The target is a toxin of the type II toxin-antitoxin RelE/ParE family from an unclassified Flavobacterium, and the sequence shown may be one domain of it. The site combines helix, strand and loop residues, and the binder is an antibody Fv, numbered sequentially along each chain. All structures and binding effects described here are computed predictions, not measurements.

Target: MRYKSFIENLAKEDLREAVKWYDLQQIGLGKKFLATVKKTINQLKSYPDIAQIRYYEVHTAVMEVYPYLIHYYVDPAIKTIIIIGILHTSRDTSIWDKRK

Starting design: VH: EVKLHQSGAELVNPGASVKISCKAPGYSIQRGVQEWVKQRPGHGLEWIGEILPLFGRINYNEKFKDKATFTADTSSNTAYMQLSSLTSDDSAVYYCAKLRMIYWGQGTTVTVSS VL: DIELTQSPSSMYASLGERVTITCKASQDVGDDLNWFQQKPGKSPKTLIYHADDRFDGVPSRFSGSGSGQDYSLIISSLEFEDMGIYYCLQNWQIPLTFGGGTKLELK

This is the structural model for those sequences.
């Protein structure tokens, strides 16, 4: 069964920042990054549980080529994967940073 | 199903602060984005902002950036919105919501006495 | 900010009548449009998400349609419990914004 995808506003910000950064490294590289994000999300829409659950029922999907993880969870009631972050692998350990 | 439970009604003096809580039993507060909404008669519904506790990230509507403060407490699995420097314009029903505004709390009525 | 204009602002309808409520966005919102119902003194209840997807447990008489800037909520055969206020909401970009509401009353 194929799910829909929804990208939370904060994850859209992540995407925008990454695209901008890659374009500063090389013109056109941001487009390639975005294409890889779309490819990964399309795979997750067909196989929502394929990526390992890391914490709090959040999955982390590894992107090809780029050192980024797509953080998402699955809502079966609305048949949707919900993307909550698109973060460089060096930043995923900050998840345990406690907020009060 | 997700049920959001908010703290009870508040009657407060002008200039004071109030802190509204929101819990979602069965869902970790860390997992997803929590939205906050204001509803007043004659002014409709207004999005206050959102918090994603997992990454410590917040988006405020610019209209509320100096009025509202979002926090979350993982030990109690509770999200909070604090409203400061209250005026009569802050008298409203406040909702928390999750999962792209699909699930809504029961609302918290705040009344600022004058 | 994306402005959502609902029409009508209020209406009377008879039991069994087909009801259509519209929501026009000031720009394309990419089908990131929800419909919810609110009864007096109650919290909102989501009916439709993603423009045309009915939320679980919502009666089949409710449907959504539209794309781009123009969206509709349809009640195929009005029932007594359908009285209340209906709102659209876009979650395409921040700030998230709501329509002004449509009050639906029994004729």
């Amino acid at each position: 069964m194929r799910y829909k995808s929804f990208i939370e506003n904060l994850a859209k910000e992540d995407l925008r920042e990454a695209v901008k950064w890659y374009d500063l490294q090389q013109i056109g590289l941001g487009k390639k990054f975005l294409a890889t994000v779309k490819k990964t999300i399309n795979q997750l829409k067909s196989y929502p549980d394929i990526a390992q659950i890391r914490y709090y029922e959040v999955h982390t999907a590894v992107m090809e080529v780029y050192p980024y993880l797509i953080h998402y969870y699955v809502d079966p009631a609305i048949k949707t994967i919900i993307i909550i972050g698109i973060l460089h692998t060096s930043r995923d350990t900050s998840i345990w940073d406690k907020r009060k | 199903e997700v049920k959001l439970h908010q703290s009870g009604a508040e009657l407060v003096n002008p200039g004071a602060s109030v802190k509204i809580s929101c819990k979602a039993p069965g869902y970790s507060i860390q997992r997803g984005v929590q939205e906050w909404v204001k509803q007043r008669p004659g002014h409709g519904l207004e999005w206050i902002g959102e918090i994603l506790p997992l990454f410590g990230r917040i988006n405020y509507n610019e209209k509320f950036k100096d009025k509202a403060t979002f926090t979350a407490d993982t030990s109690s699995n509770t999200a909070y919105m604090q409203l400061s420097s209250l005026t009569s314009d802050d008298s409203a029903v406040y909702y928390c919501a999750k999962l792209r505004m699909i699930y809504w709390g029961q609302g918290t009525t705040v009344t600022v006495s004058s | 900010d994306i402005e959502l204009t609902q029409s009508p602002s209020s209406m009377y309808a008879s039991l069994g009548e087909r009801v259509t409520i519209t929501c026009k966005a000031s720009q394309d919102v990419g089908d990131d449009l929800n419909w919810f119902q609110q009864k007096p003194g109650k919290s909102p209840k989501t009916l439709i998400y993603h423009a045309d997807d009915r939320f679980d447990g919502v009666p089949s008489r409710f449907s959504g349609s539209g794309s781009g800037q123009d969206y509709s909520l349809i009640i195929s055969s009005l029932e007594f419990e359908d009285m209340g206020i209906y709102y659209c909401l876009q979650n395409w970009q921040i700030p998230l914004t709501f329509g002004g509401g449509t009050k639906l009353e029994l004729k």

At the start, heavy CDR-H1 lies along target Y56 to V58, and CDR-H2 meets target L10, D14 and a hydrophobic patch around I84. CDR-H3 and the light chain cover target K4, F6 and I78.

## Round 1: heavy 31 and 32

The heavy R31→P + G32→H variant seems, in the prediction, to bind far more strongly than the starting design. In CDR-H1, heavy R31 forms a salt bridge with target E57 and lies against V58 and Y73, while heavy G32 only grazes Y73. Proline gives up the bridge but rests on E57 and V58, and histidine hydrogen-bonds to E57 and lies against Y73. Histidine plausibly fills space that glycine leaves empty, and proline may stiffen the loop, though their shares are not separated. The pair becomes the current lead.

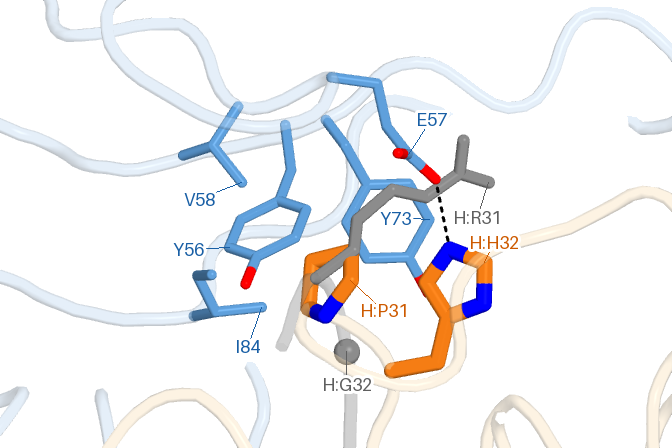
Heavy R31→P + G32→H near target E57, V58 and Y73, with old side chains gray, new ones orange and target residues blue. Dashes in these pictures mark polar contacts in a single prediction; the discussion ignores those that don't recur across predictions.

## Round 2: heavy 98 and 102

The predicted outcome of heavy K98→R + I102→V is no real change in binding. Neither lysine nor arginine at 98 in CDR-H3 holds a lasting contact with the target. The shorter valine loses the contact of heavy I102 with target I78, which therefore appears dispensable here. The current lead stays.

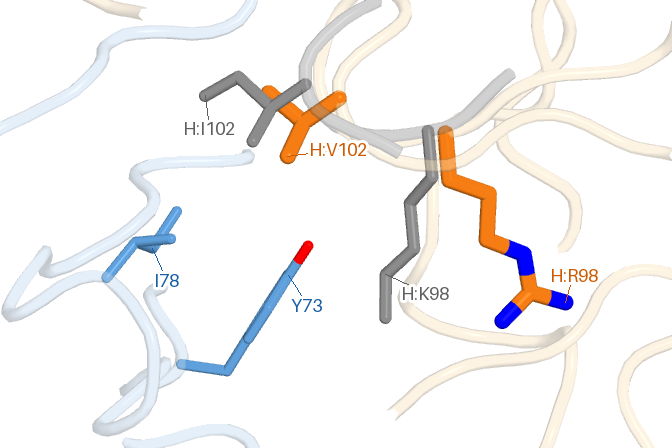
Heavy K98→R + I102→V with target Y73 and I78.

## Round 3: heavy 52 and 100

Should heavy L52→F + R100→N be made, recognition of the target is expected to deteriorate. Phenylalanine in CDR-H2 keeps target L10 and reaches I84, while asparagine in CDR-H3 still meets target F6. However, heavy F55 loses target I84 and heavy L99 loses target Y73. The larger ring may crowd its neighbor, or asparagine may cover F6 poorly. Neither is kept.

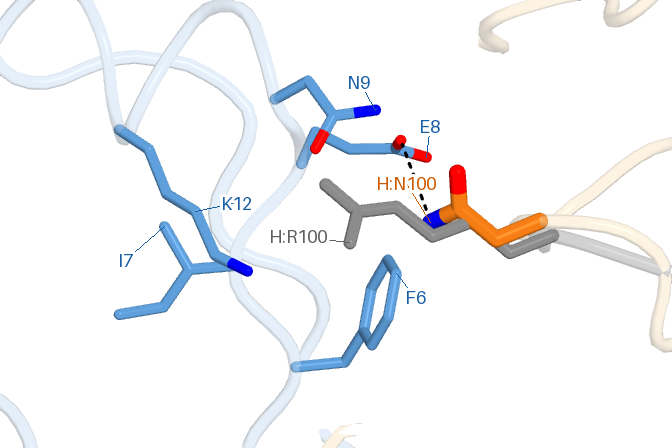
Heavy R100→N near target F6, E8 and N9.

## Round 4: heavy 99 and light 93

Variant heavy L99→H + light Q93→E shows no change in predicted affinity. Heavy L99 in CDR-H3 lies against target Y73 and I82; histidine keeps Y73 and trades I82 for a hydrogen bond to D75. Light 93 in CDR-L3 only brushes target N9 in either form. The polar contact may simply offset the lost hydrophobic one, and the current lead stands.

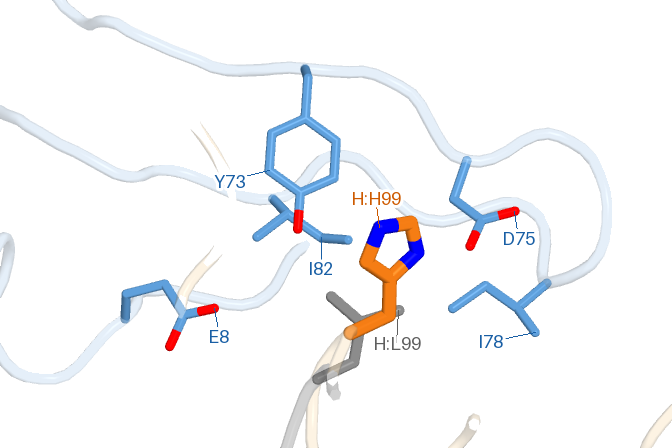
Heavy L99→H near target Y73, D75 and I82.

## Round 5: light 92

For light W92→Y, the computed verdict is an equivalent binder. Both residues make a backbone hydrogen bond with target K12 from CDR-L3, which probably explains why the choice of ring matters little. Tryptophan is retained.

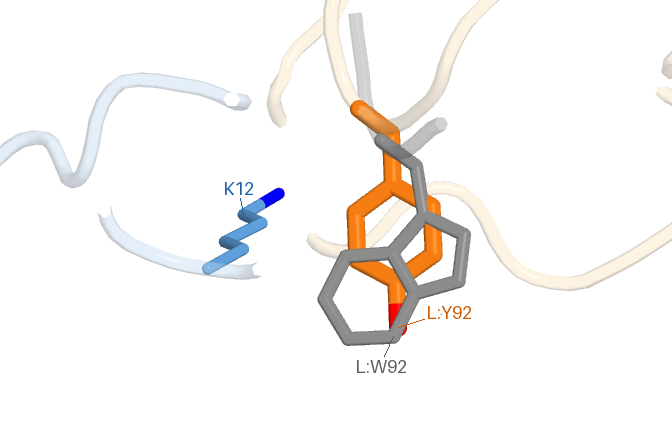
Light W92→Y beside target K12.

## Round 6: heavy 57 and 98

The heavy R57→I + K98→H variant seems, as modelled, to bind far less strongly than the current lead. Heavy R57 in CDR-H2 forms salt bridges with target E13 and D14, hydrogen-bonds to the L10 backbone, and lies against L10 and W96. Isoleucine retains only a glancing contact with L10, and heavy 98 remains out of contact. The emptied space at 57 is the likelier cause, though it is not isolated. The pair is dropped.

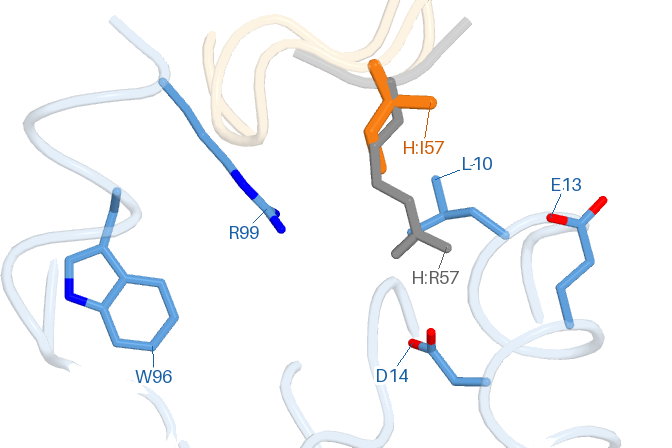
Heavy R57→I near target L10, E13, D14 and W96.

## Round 7: heavy 57 and 98

The computed outcome of heavy R57→Y + K98→I is essentially unchanged binding. Tyrosine also gives up the salt bridges but sits against target L10, while heavy 98 again makes no lasting contact. Nearby, heavy E50 gains a hydrogen bond to target N9, heavy L52 reaches target I84, and heavy F55 reaches target L10. Together with round 6, this suggests that the charge is replaceable if L10 stays covered and neighbors compensate. The current lead keeps arginine.

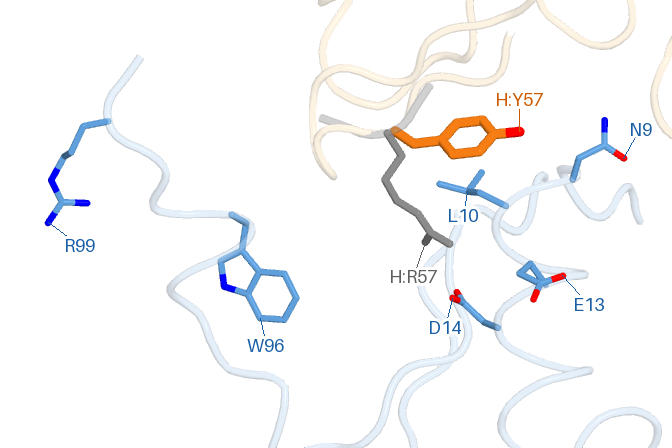
Heavy R57→Y near target N9, L10, E13 and D14.

## Round 8: heavy 33 and light 94

With heavy V33→T + light I94→V, recognition is predicted to deteriorate. Threonine in CDR-H1 turns a nonpolar contact with target E8 into a hydrogen bond, and heavy E35 and E50 no longer sit close to that like charge. Valine in CDR-L3 meets target N9 as isoleucine does. These changes look harmless or helpful, so the contacts do not explain the loss. The pair is not adopted.

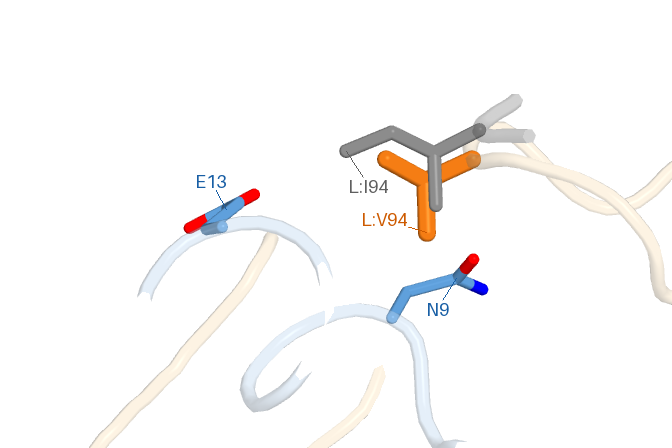
Light I94→V near target N9 and E13.

## Round 9: heavy 32

Variant heavy H32→D shows a loss in predicted affinity. Aspartate hydrogen-bonds to target Y73, but gives up histidine's bond to target E57 and its ring contact with Y73. A short acidic side chain near E57 is probably a poor match in both shape and charge. Histidine stays.

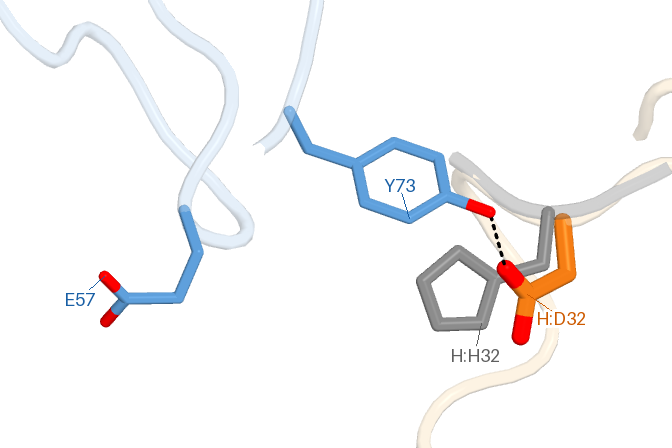
Heavy H32→D near target E57 and Y73.

## Round 10: heavy 99

For heavy L99→N, the modelled verdict is an equivalent binder. Asparagine stays against target Y73 and hydrogen-bonds to Y73 and D75, but loses I82. As in round 4, polar and hydrophobic contacts seem to trade evenly here. Leucine is kept.

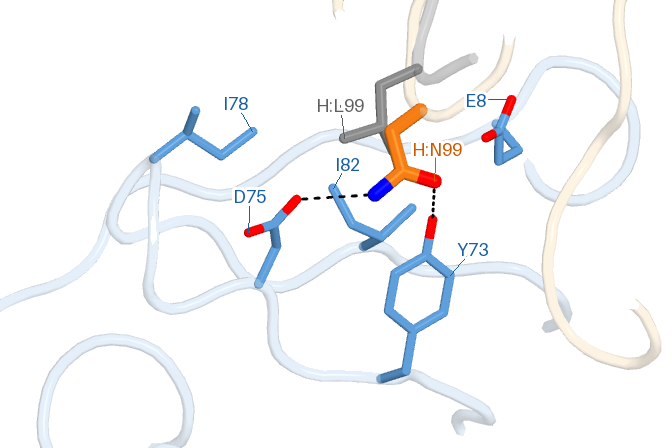
Heavy L99→N near target Y73, D75 and I82.

## Round 11: light 91 and 94

The light N91→L + I94→V variant seems, in the prediction, to bind more strongly than the current lead. These CDR-L3 positions keep their partners, target F6 and N9 respectively. Heavy L52 shifts from target L10 to I84, and heavy N59 picks up L10. Leucine should suit the F6 ring better than a polar amide does. That makes it the likelier contributor, since valine also appears in the weaker round 8 variant, but neither is tested alone. Both enter the current lead.

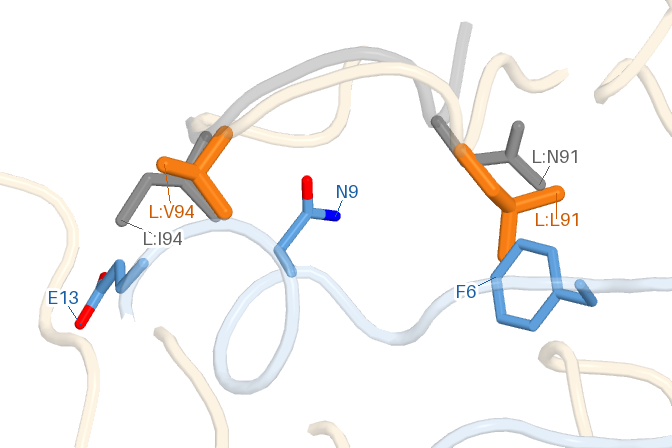
Light N91→L + I94→V near target F6, N9 and E13.

## Round 12: heavy 32 and 53

The predicted outcome of heavy H32→D + P53→A is a large loss of binding. Aspartate again bonds to target Y73 and abandons E57. Heavy 53 has no lasting target contact in either form, yet heavy L52 slips from target I84 back to L10, and heavy N59 loses L10. The loss exceeds that of round 9, so proline may help shape CDR-H2, although the lead has also changed since then. Both replacements are discarded.

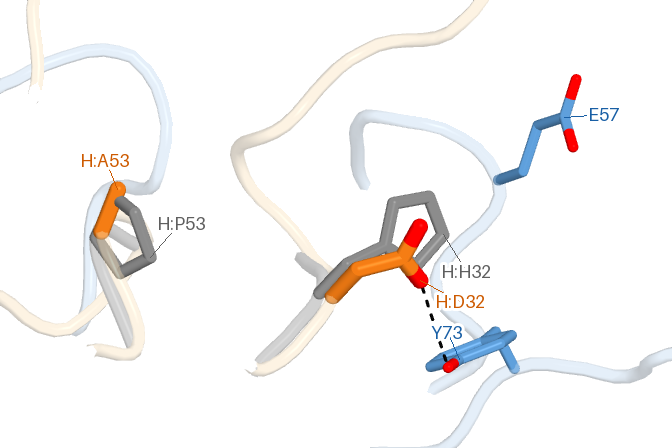
Heavy H32→D + P53→A with target E57 and Y73.

## Round 13: heavy 32 and light 94

Should heavy H32→K + light V94→H be made, recognition is expected to deteriorate. Lysine forms a salt bridge with target E57 and still lies against Y73, while histidine at light 94 keeps target N9. Heavy L52 and N59 shift as in round 12. The direct contacts do not explain the loss, and either replacement could be responsible. The current lead is unchanged.

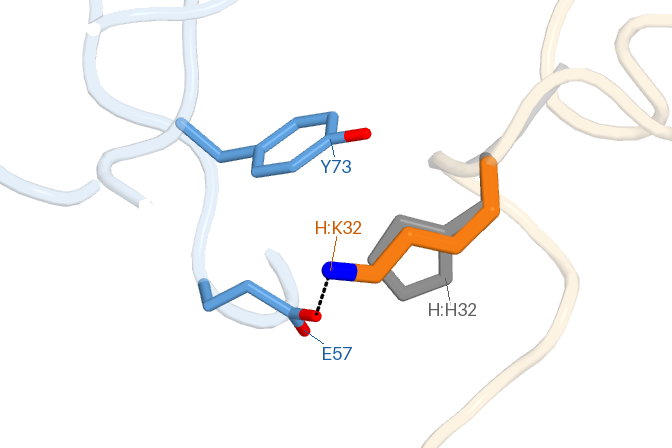
Heavy H32→K near target E57 and Y73.

## Round 14: heavy 54 and light 91

Variant heavy L54→G + light L91→D shows a drop in computed affinity. Heavy L54 in CDR-H2 rests on target Y56 and W96, whereas glycine only skims I95. Aspartate leaves target F6 and makes a backbone hydrogen bond with K12. Heavy R57 also loses its bridge to target E13. Both replacements strip hydrophobic cover from aromatic residues, which new contacts elsewhere apparently fail to offset. Neither is carried forward.

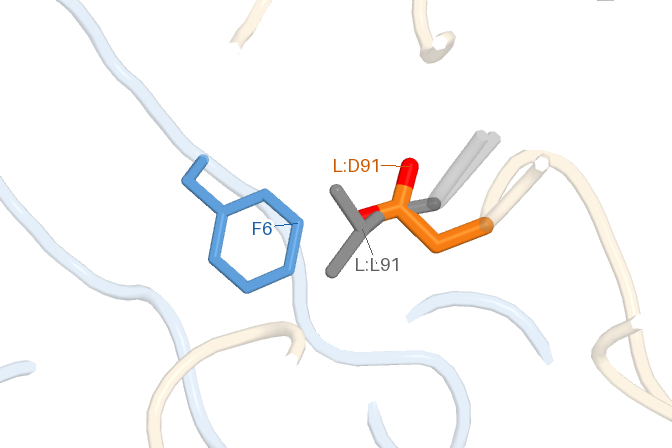
Light L91→D beside target F6.

## Round 15: heavy 100

For heavy R100→I, the predicted verdict is an improved binder. Arginine in CDR-H3 lies against target F6, and isoleucine keeps that contact while adding I78, although heavy L52 loses target I84. A branched hydrocarbon probably suits these nonpolar partners better than a charged side chain with no salt bridge. The replacement is kept.

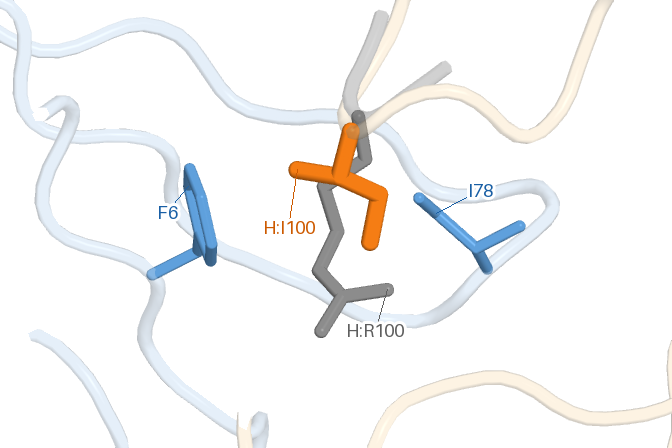
Heavy R100→I near target F6 and I78.

## The final design

The best design carries heavy R31→P + G32→H + R100→I and light N91→L + I94→V. It is predicted to bind far more strongly than the starting design, and its modelled interface is confident.

Final design: VH: EVKLHQSGAELVNPGASVKISCKAPGYSIQPHVQEWVKQRPGHGLEWIGEILPLFGRINYNEKFKDKATFTADTSSNTAYMQLSSLTSDDSAVYYCAKLIMIYWGQGTTVTVSS VL: DIELTQSPSSMYASLGERVTITCKASQDVGDDLNWFQQKPGKSPKTLIYHADDRFDGVPSRFSGSGSGQDYSLIISSLEFEDMGIYYCLQLWQVPLTFGGGTKLELK

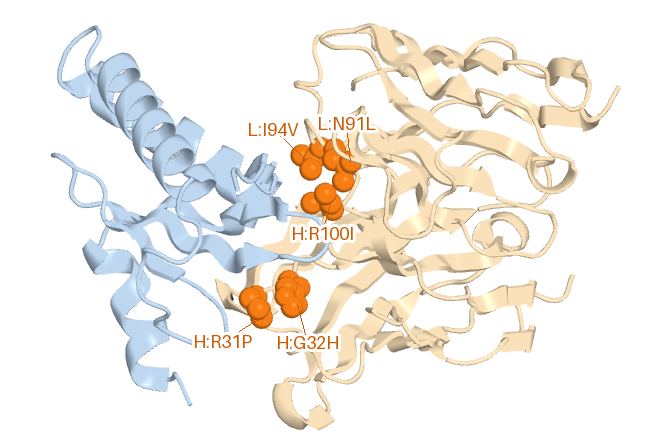
The whole final complex, with the target pale blue, the binder pale orange and side chains that differ from the start as orange spheres.

## What the target wants

The predictions favor hydrophobic side chains around target F6 and I78: isoleucine at heavy 100 and, less certainly, leucine at light 91. At target E57, V58 and Y73, they favor proline at heavy 31 with histidine at heavy 32, which offers both a hydrogen bond and a ring. Heavy 57 appears to need a large side chain covering target L10, either arginine, which also pairs with E13 and D14, or tyrosine.

The final model also keeps heavy L54 against target Y55 and Y56, and heavy F55 against target H71, I84, L87 and I95. Light D32 pairs with target K12, and light D52 and D53 with target K4. Heavy 99 and light 92 tolerate the alternatives tried.

The predictions disfavor aspartate at heavy 32 most directly. Paired replacements also argue against isoleucine at heavy 57, removing heavy P53, shrinking heavy L54, or placing an acid at light 91. An added hydrogen bond or salt bridge does not by itself ensure better predicted binding at this site.